User: The target is a phage tail protein from Pseudomonadota.

Target sequence: MQVTGRVFITVKGQRLRSKEGAKLRNFGEVERTGVEADTGVAGYKEATRIPEIECTLIHASDTSLSDLLNIKSENISFDTDTGRSYVLRGAWCTGAFELASGELNVKFQGMKCEEA

Starting antibody Fv, numbered sequentially along each of its heavy (HC) and light (LC) chains: VH: QVQLVQSGAEVKKPGASVKVSCKASGYTSNAIGNSWVRQAPGQGIEWMGWINLYEGNTNYAQKVQGRVTMTTDRSTSTAYMDLRSLRSDDTAVYYCAREFYEETPDPFDSETTMVWGQGTTVTVSS VL: DVVMTQSPLSLPVTLGQPASISCRSSQSLDGILGFKYLNWFQQRPGQSPRRLIYKASNRDSGVPDRFSGSGSGTDFTLKISRVEAEDVGFYYCMQEIYNPDTFGGGTKVEIK

The predicted pose of the binder on its target:
């Protein structure tokens, strides 16, 4: 399941300045159907899909983002403009790339995601 | 309480490889990541790298980049560190440390605990 | 690499007295979130390291409340309010905000 729209991303009570279009993917941690005949270790990857948040941060050039980019275990809130709130628990930063000057696309994955 | 048990001491020659294992005894579904550090005789602690136990992505210290591979086997709760092209200055005690997520009632509060292995002595000599 | 400088290098103490260890980083550990990923570790003689403090001021599970951490920016402190015999050993600070993670050189705590 994917949630897309205008959202607010919050880490430890700090609201991140992001562009519209932040995404929460794989909210339901487990895919319930699929190839039951396809056995082996790889089959469990489909059953335990990792929830993730992808967003584009707007940042001043003199602001350090290192504490965000090196997150290894933090709770991240994903709050939609429809009033729904989700928490990505035990999240880590899995990648980042700069889209433009002052705009950094970042991805967080976590242990689980739950609606608050 | 979770314990981390590392593989036994190793004596190696320069140019060889060593693979150190770090196995959790007990339930570890909340394990997040595993770090490897080393401590040369009479010296301080040097960070070597970290591996995410869910995704398997890694981050290595520059000094060992290209010579180290960190892996995990979730089915056995075991992390591995493979250090290749050994040199005499790789002689050290190697420690694993594993961080565990602790759920709290406050969704903004993220707590962790850290458990250390007993250490694995690797001696590299001619 | 971020250099972590500890002082003192050796700290003789009397049982029951307070002790204080300083750690200074070569660049600020402050970031956009205000996390201070500064950790303190204890290594007793002949033992593995043990994390005492994470995020500058949070005690790890099972760590006695006589240990406390504080600081921000480039300056951080570990305090032991009343030193006990079991507190003998080395203490290390470590930052994990800038890659690679780096340790301080250590402080030896010993009983006079």

Reply: Every structure and binding outcome here is predicted from a model of the interface, not measured.

User: What do HC P107W and LC L33F do?

Reply: Predicted binding is reduced, so the starting design remains the reference. HC Trp107 keeps proline's contact with target Val87 and reaches Ala116, but loses a backbone hydrogen bond to Asn75. LC Phe33 still sits against target Val11, Leu16 and Leu68, without leucine's backbone bond to Asp67. The larger rings may displace their loops.

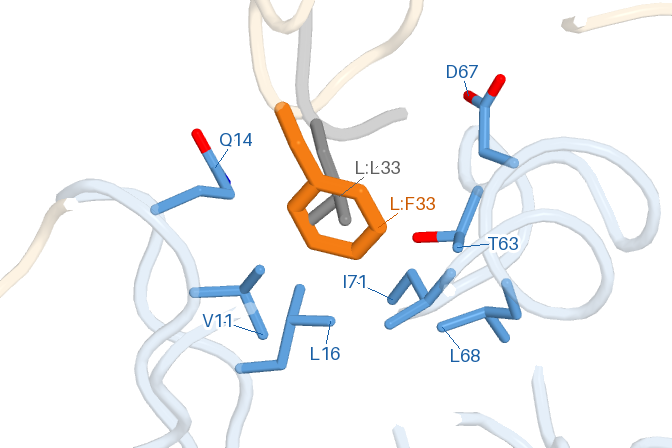
LC L33F near target Val11, Leu16, Asp67 and Leu68, with the old side chain gray, the new one orange and target residues blue. Dashes in these pictures mark polar contacts in a single prediction; some don't hold up in repeat predictions, and the text doesn't count them.

User: What about HC N52L with LC G31R?

Reply: The pair underperforms in silico. HC residue 52 touches target Trp92 either way. Unlike the glycine, LC Arg31 forms a hydrogen bond to target Ser64 and a salt bridge with Asp67. Elsewhere, heavy-chain hydrogen bonds are both gained and lost, so the contacts offer no clear explanation.

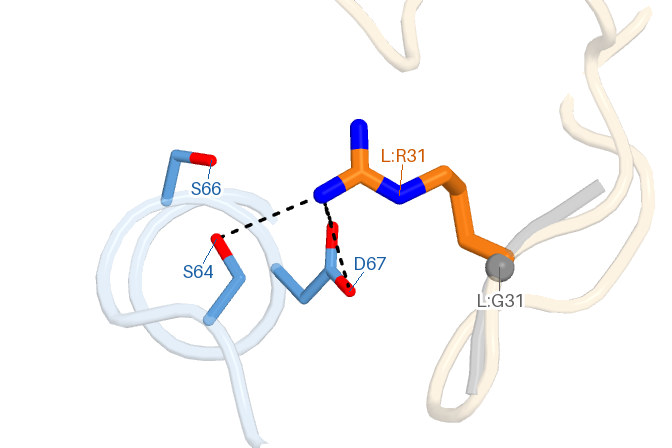
LC G31R beside target Ser64, Ser66 and Asp67, with the old binder overlaid on the new pose.

User: And HC S29L with LC I32P?

Reply: Predicted binding is sharply reduced, and the variant cannot be placed reliably. In the reference, HC Ser29 only grazes target Met111, while the backbone of LC Ile32 bonds to target Ser64 and Asp67. Proline lacks an amide hydrogen and could disrupt that arrangement, though neither mutation is tested alone.

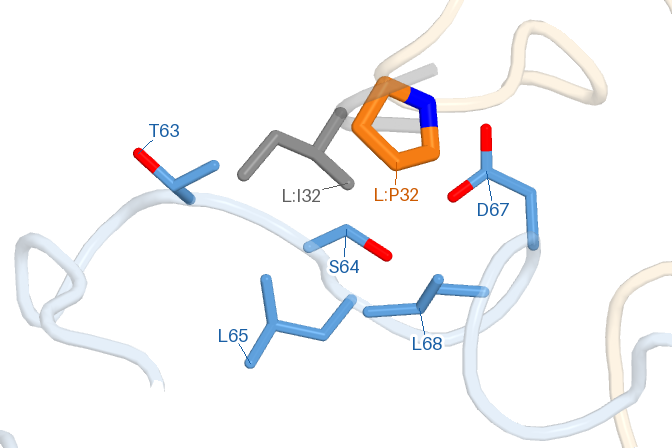
LC I32P, overlaid on the earlier design's pose, near target Ser64, Leu65 and Asp67.

User: How do LC L33W and LC Y37H fare?

Reply: They are expected to hurt badly, and no dependable pose emerges. In the reference, LC Leu33 nestles among target Val11, Leu16 and Leu68, and LC Tyr37 hydrogen-bonds to target Glu74. Tryptophan may be too bulky, or histidine too short.

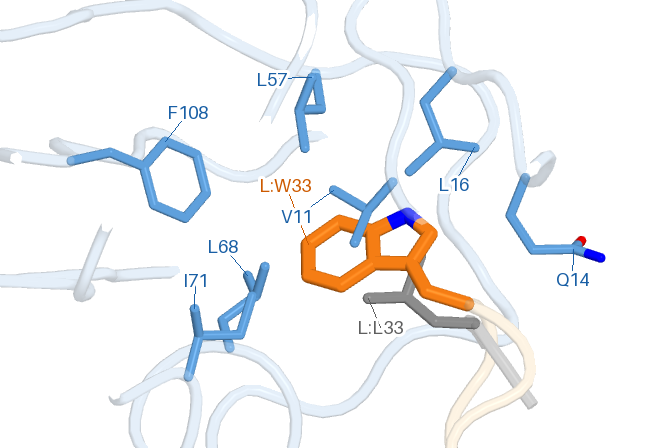
LC L33W with target residues including Val11, Leu16, Leu68 and Ile71.

User: What happens with HC S110T and LC Y98F?

Reply: This trial underperforms severely in silico, leaving the binding geometry uncertain. In the reference, HC Ser110 hydrogen-bonds to the backbone of target Ser73, and LC Tyr98 to target Ser64. Threonine's extra methyl could crowd the first site, while phenylalanine removes the hydroxyl at the second.

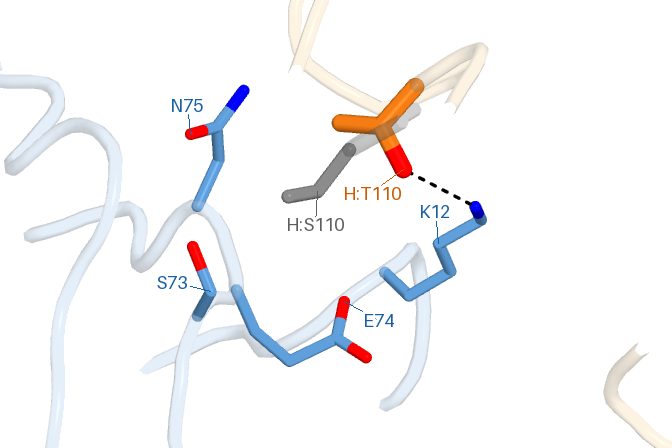
HC S110T near target Lys12, Ser73, Glu74 and Asn75.

User: What does LC E96D do alone?

Reply: It is expected to hurt. LC Glu96, in CDR-L3, forms a salt bridge with target Lys72, whereas aspartate finds no lasting partner. The charge is the same, so being one methylene shorter probably leaves it out of reach.

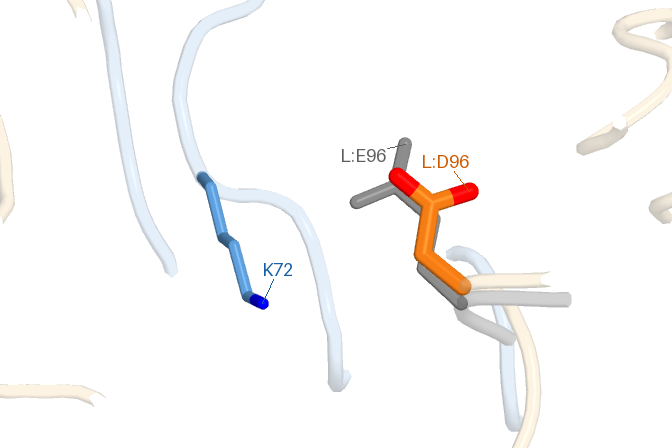
LC E96D beside target Lys72.

User: How about HC Y54L with LC D30S?

Reply: Predicted binding is essentially unchanged, and the starting design is still the reference. HC Leu54 covers target Trp92 and Met111 as tyrosine does, suggesting that this patch does not require an aromatic partner. LC Ser30 gives up only aspartate's glancing contact with target Ser64.

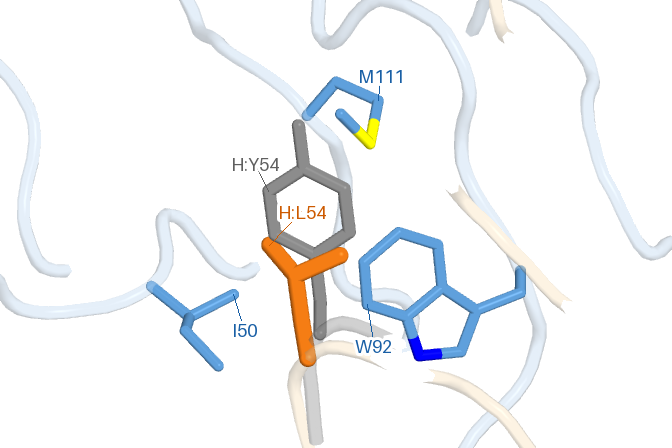
HC Y54L with target Ile50, Trp92 and Met111.

User: And LC Y37K?

Reply: Predicted binding is improved, and this becomes the reference. In CDR-L1, tyrosine rests on target Asp67 and hydrogen-bonds to Glu74; lysine lies against Glu74 and forms a salt bridge. A positive charge plausibly suits that carboxylate better than a neutral hydroxyl. Contacts also shift elsewhere: HC Ile32 gains target Trp92 and Met111, while some heavy-chain hydrogen bonds disappear.

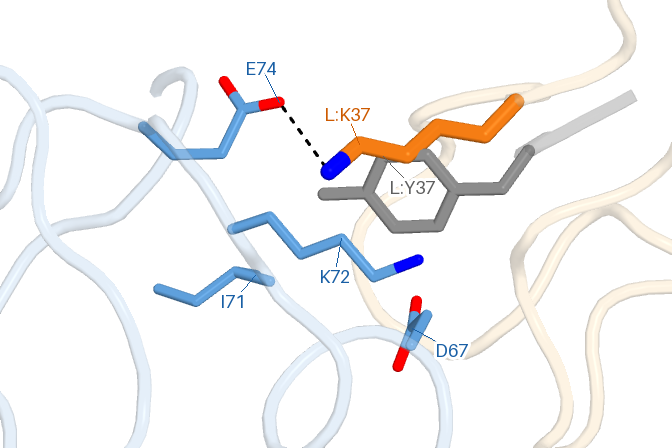
LC Y37K near target Asp67, Ile71, Lys72 and Glu74.

User: What does HC E103I do?

Reply: It underperforms the new reference in silico. HC Glu103, in CDR-H3, pairs with target Lys112 but lies near the like-charged Glu114. Isoleucine removes both interactions and merely brushes target Arg89. The salt bridge seems to outweigh the repulsion.

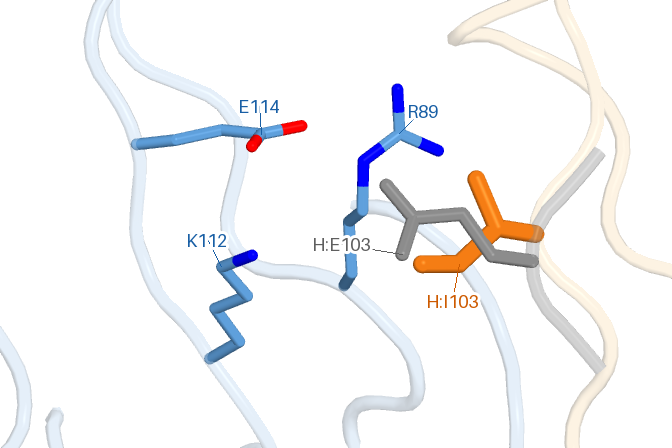
HC E103I with target Arg89, Lys112 and Glu114.

User: What about LC Y98F by itself?

Reply: Predicted binding stays about level, so tyrosine is kept. Either ring rests on target Ser66, and the hydroxyl appears dispensable here. That casts suspicion on HC S110T in the earlier pair, though only tentatively, because LC Tyr98 bonds to target Ser64 in the starting design and not in this reference.

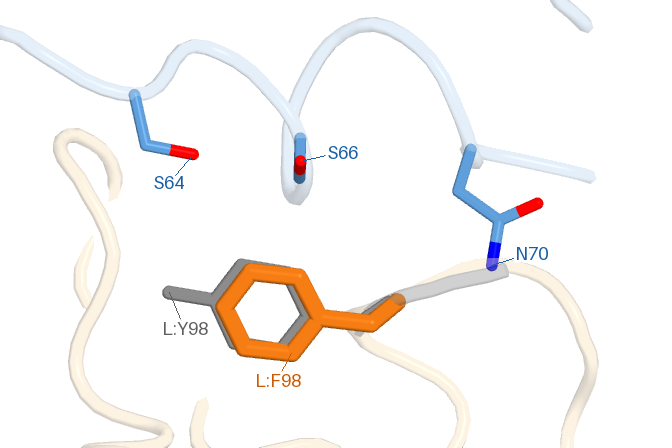
LC Y98F near target Ser64, Ser66 and Asn70.

User: How do HC N52Q and LC G31I fare?

Reply: Predicted binding is greatly reduced. HC Gln52 retains the contact with target Trp92, and LC Ile31 swaps a faint touch on target Asp67 for one on Gln14. These local differences explain little. Contacts lost elsewhere, along target Ser73, Glu74 and Asn75, suggest a broader shift.

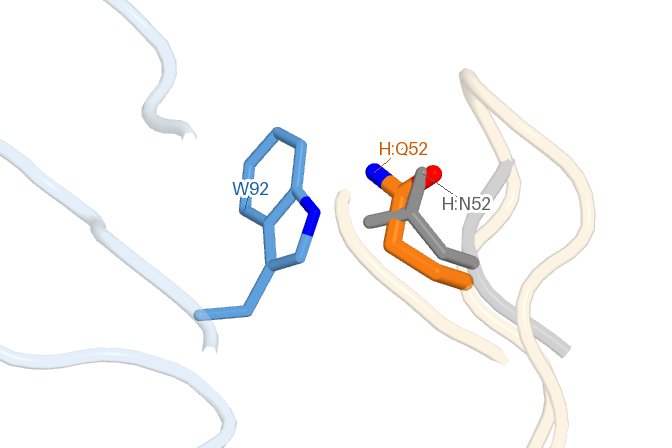
HC N52Q beside target Trp92.

User: And LC I32T with LC K37F?

Reply: Together they are expected to hurt. LC Thr32 preserves isoleucine's contacts with target Leu65 and Asp67, adding Thr63 and a bond to the Ser64 backbone. LC Phe37 leans on target Asp67 and Ile71 but forfeits the Glu74 salt bridge. That loss is the likelier cause, given lysine's predicted advantage over tyrosine.

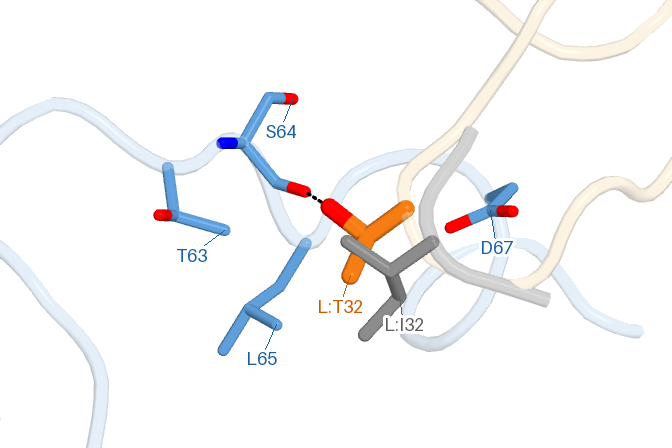
LC I32T with target Thr63, Ser64, Leu65 and Asp67.

User: What happens with LC F35H?

Reply: It underperforms by a wide margin in silico. LC Phe35, in CDR-L1, fits against target Val11, Lys12, Ile71 and Glu74, while histidine just skims Lys12. The smaller, more polar ring probably cannot cover the nonpolar surface these residues present.

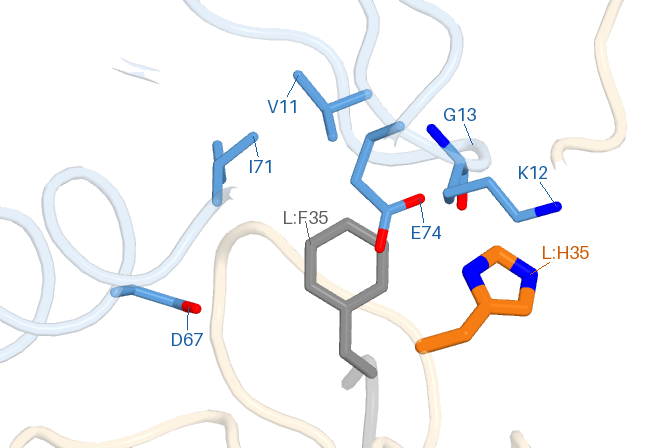
LC F35H near target Val11, Lys12, Ile71 and Glu74.

User: What about LC D101S?

Reply: Predicted binding is strongly reduced. LC Asp101, in CDR-L3, makes a salt bridge with target Lys72, and the neutral serine holds no persistent contact. As with LC E96D, this suggests that target Lys72 needs acidic partners within reach.

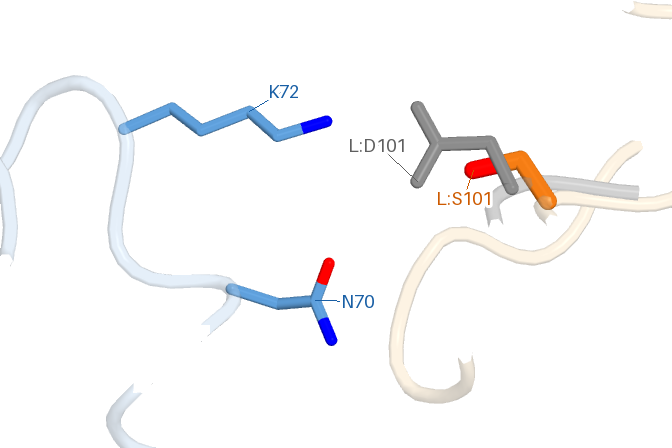
LC D101S beside target Asn70 and Lys72.

User: How about HC A31R with LC G34D?

Reply: This pair is expected to hurt considerably. HC Arg31 grazes target Met111, where alanine has no stable contact. LC Asp34 trades glycine's light touch on target Asp67 for marginal ones on Lys12 and Gln14. Repulsion from Asp67 or the loss of glycine's flexibility could contribute, but the trial does not separate the mutations.

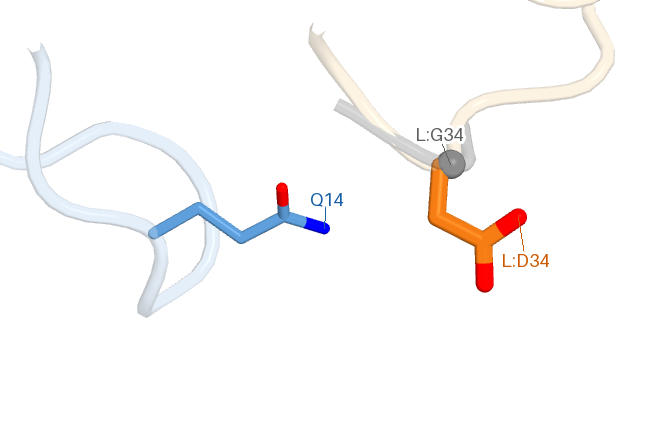
LC G34D beside target Gln14.

User: What do HC Y54I and LC I97T do?

Reply: They outperform the reference in silico, and both are carried forward. HC Ile54, in CDR-H2, keeps tyrosine's contacts with target Ile50, Trp92 and Met111, while neighboring HC Glu55 gains hydrogen bonds to target Trp92 and Thr94. LC Thr97 retains the backbone bond to target Asn70 but no longer rests on Asp67. CDR-H2 may settle more closely, although neither mutation can be credited alone.

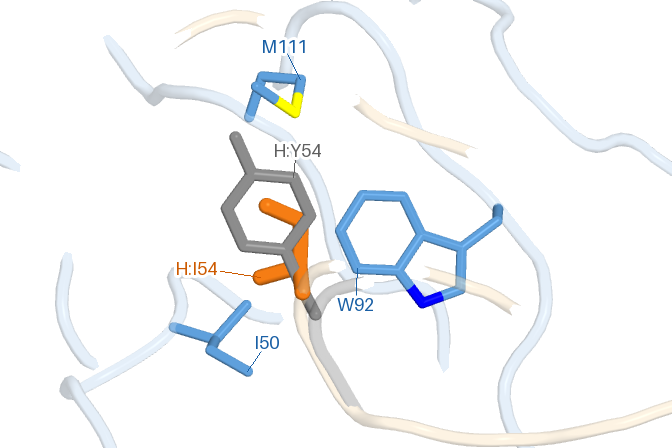
HC Y54I with target Ile50, Trp92 and Met111.

User: Which design is best overall?

Reply: The one carrying HC Y54I, LC Y37K and LC I97T. Its predicted binding is greatly improved over the start, with moderate confidence in the modeled interface.

Its sequence: VH: QVQLVQSGAEVKKPGASVKVSCKASGYTSNAIGNSWVRQAPGQGIEWMGWINLIEGNTNYAQKVQGRVTMTTDRSTSTAYMDLRSLRSDDTAVYYCAREFYEETPDPFDSETTMVWGQGTTVTVSS VL: DVVMTQSPLSLPVTLGQPASISCRSSQSLDGILGFKKLNWFQQRPGQSPRRLIYKASNRDSGVPDRFSGSGSGTDFTLKISRVEAEDVGFYYCMQETYNPDTFGGGTKVEIK

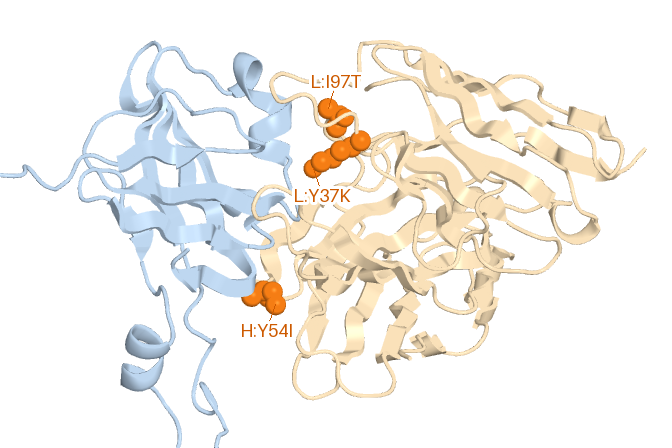
The whole final complex, with the target pale blue, the binder pale orange and side chains that differ from the start as orange spheres.

User: What does this target want from a binder?

Reply: The predictions favor complementary charges: LC Lys37 and Lys55 at target Glu74, LC Asp101 at target Lys72, and HC Glu103 at target Arg89 and Lys112. They also prefer glutamate to aspartate at LC 96, although in the final model it contacts target Asn70 through its backbone.

Nonpolar patches call for LC Phe35 against target Val11 and Ile71, LC Leu33 against target Val11 and Leu68, and a hydrophobic side chain, not necessarily aromatic, at HC 54 over target Trp92 and Met111. LC 98 accepts tyrosine or phenylalanine.

The predictions argue against removing those salt bridges or putting histidine at LC 35. More tentatively, since the evidence comes from paired mutations, they disfavor proline at LC 32, aromatic rings at LC 33, replacing LC Gly31 or Gly34, and adding bulk at HC Pro107 or Ser110.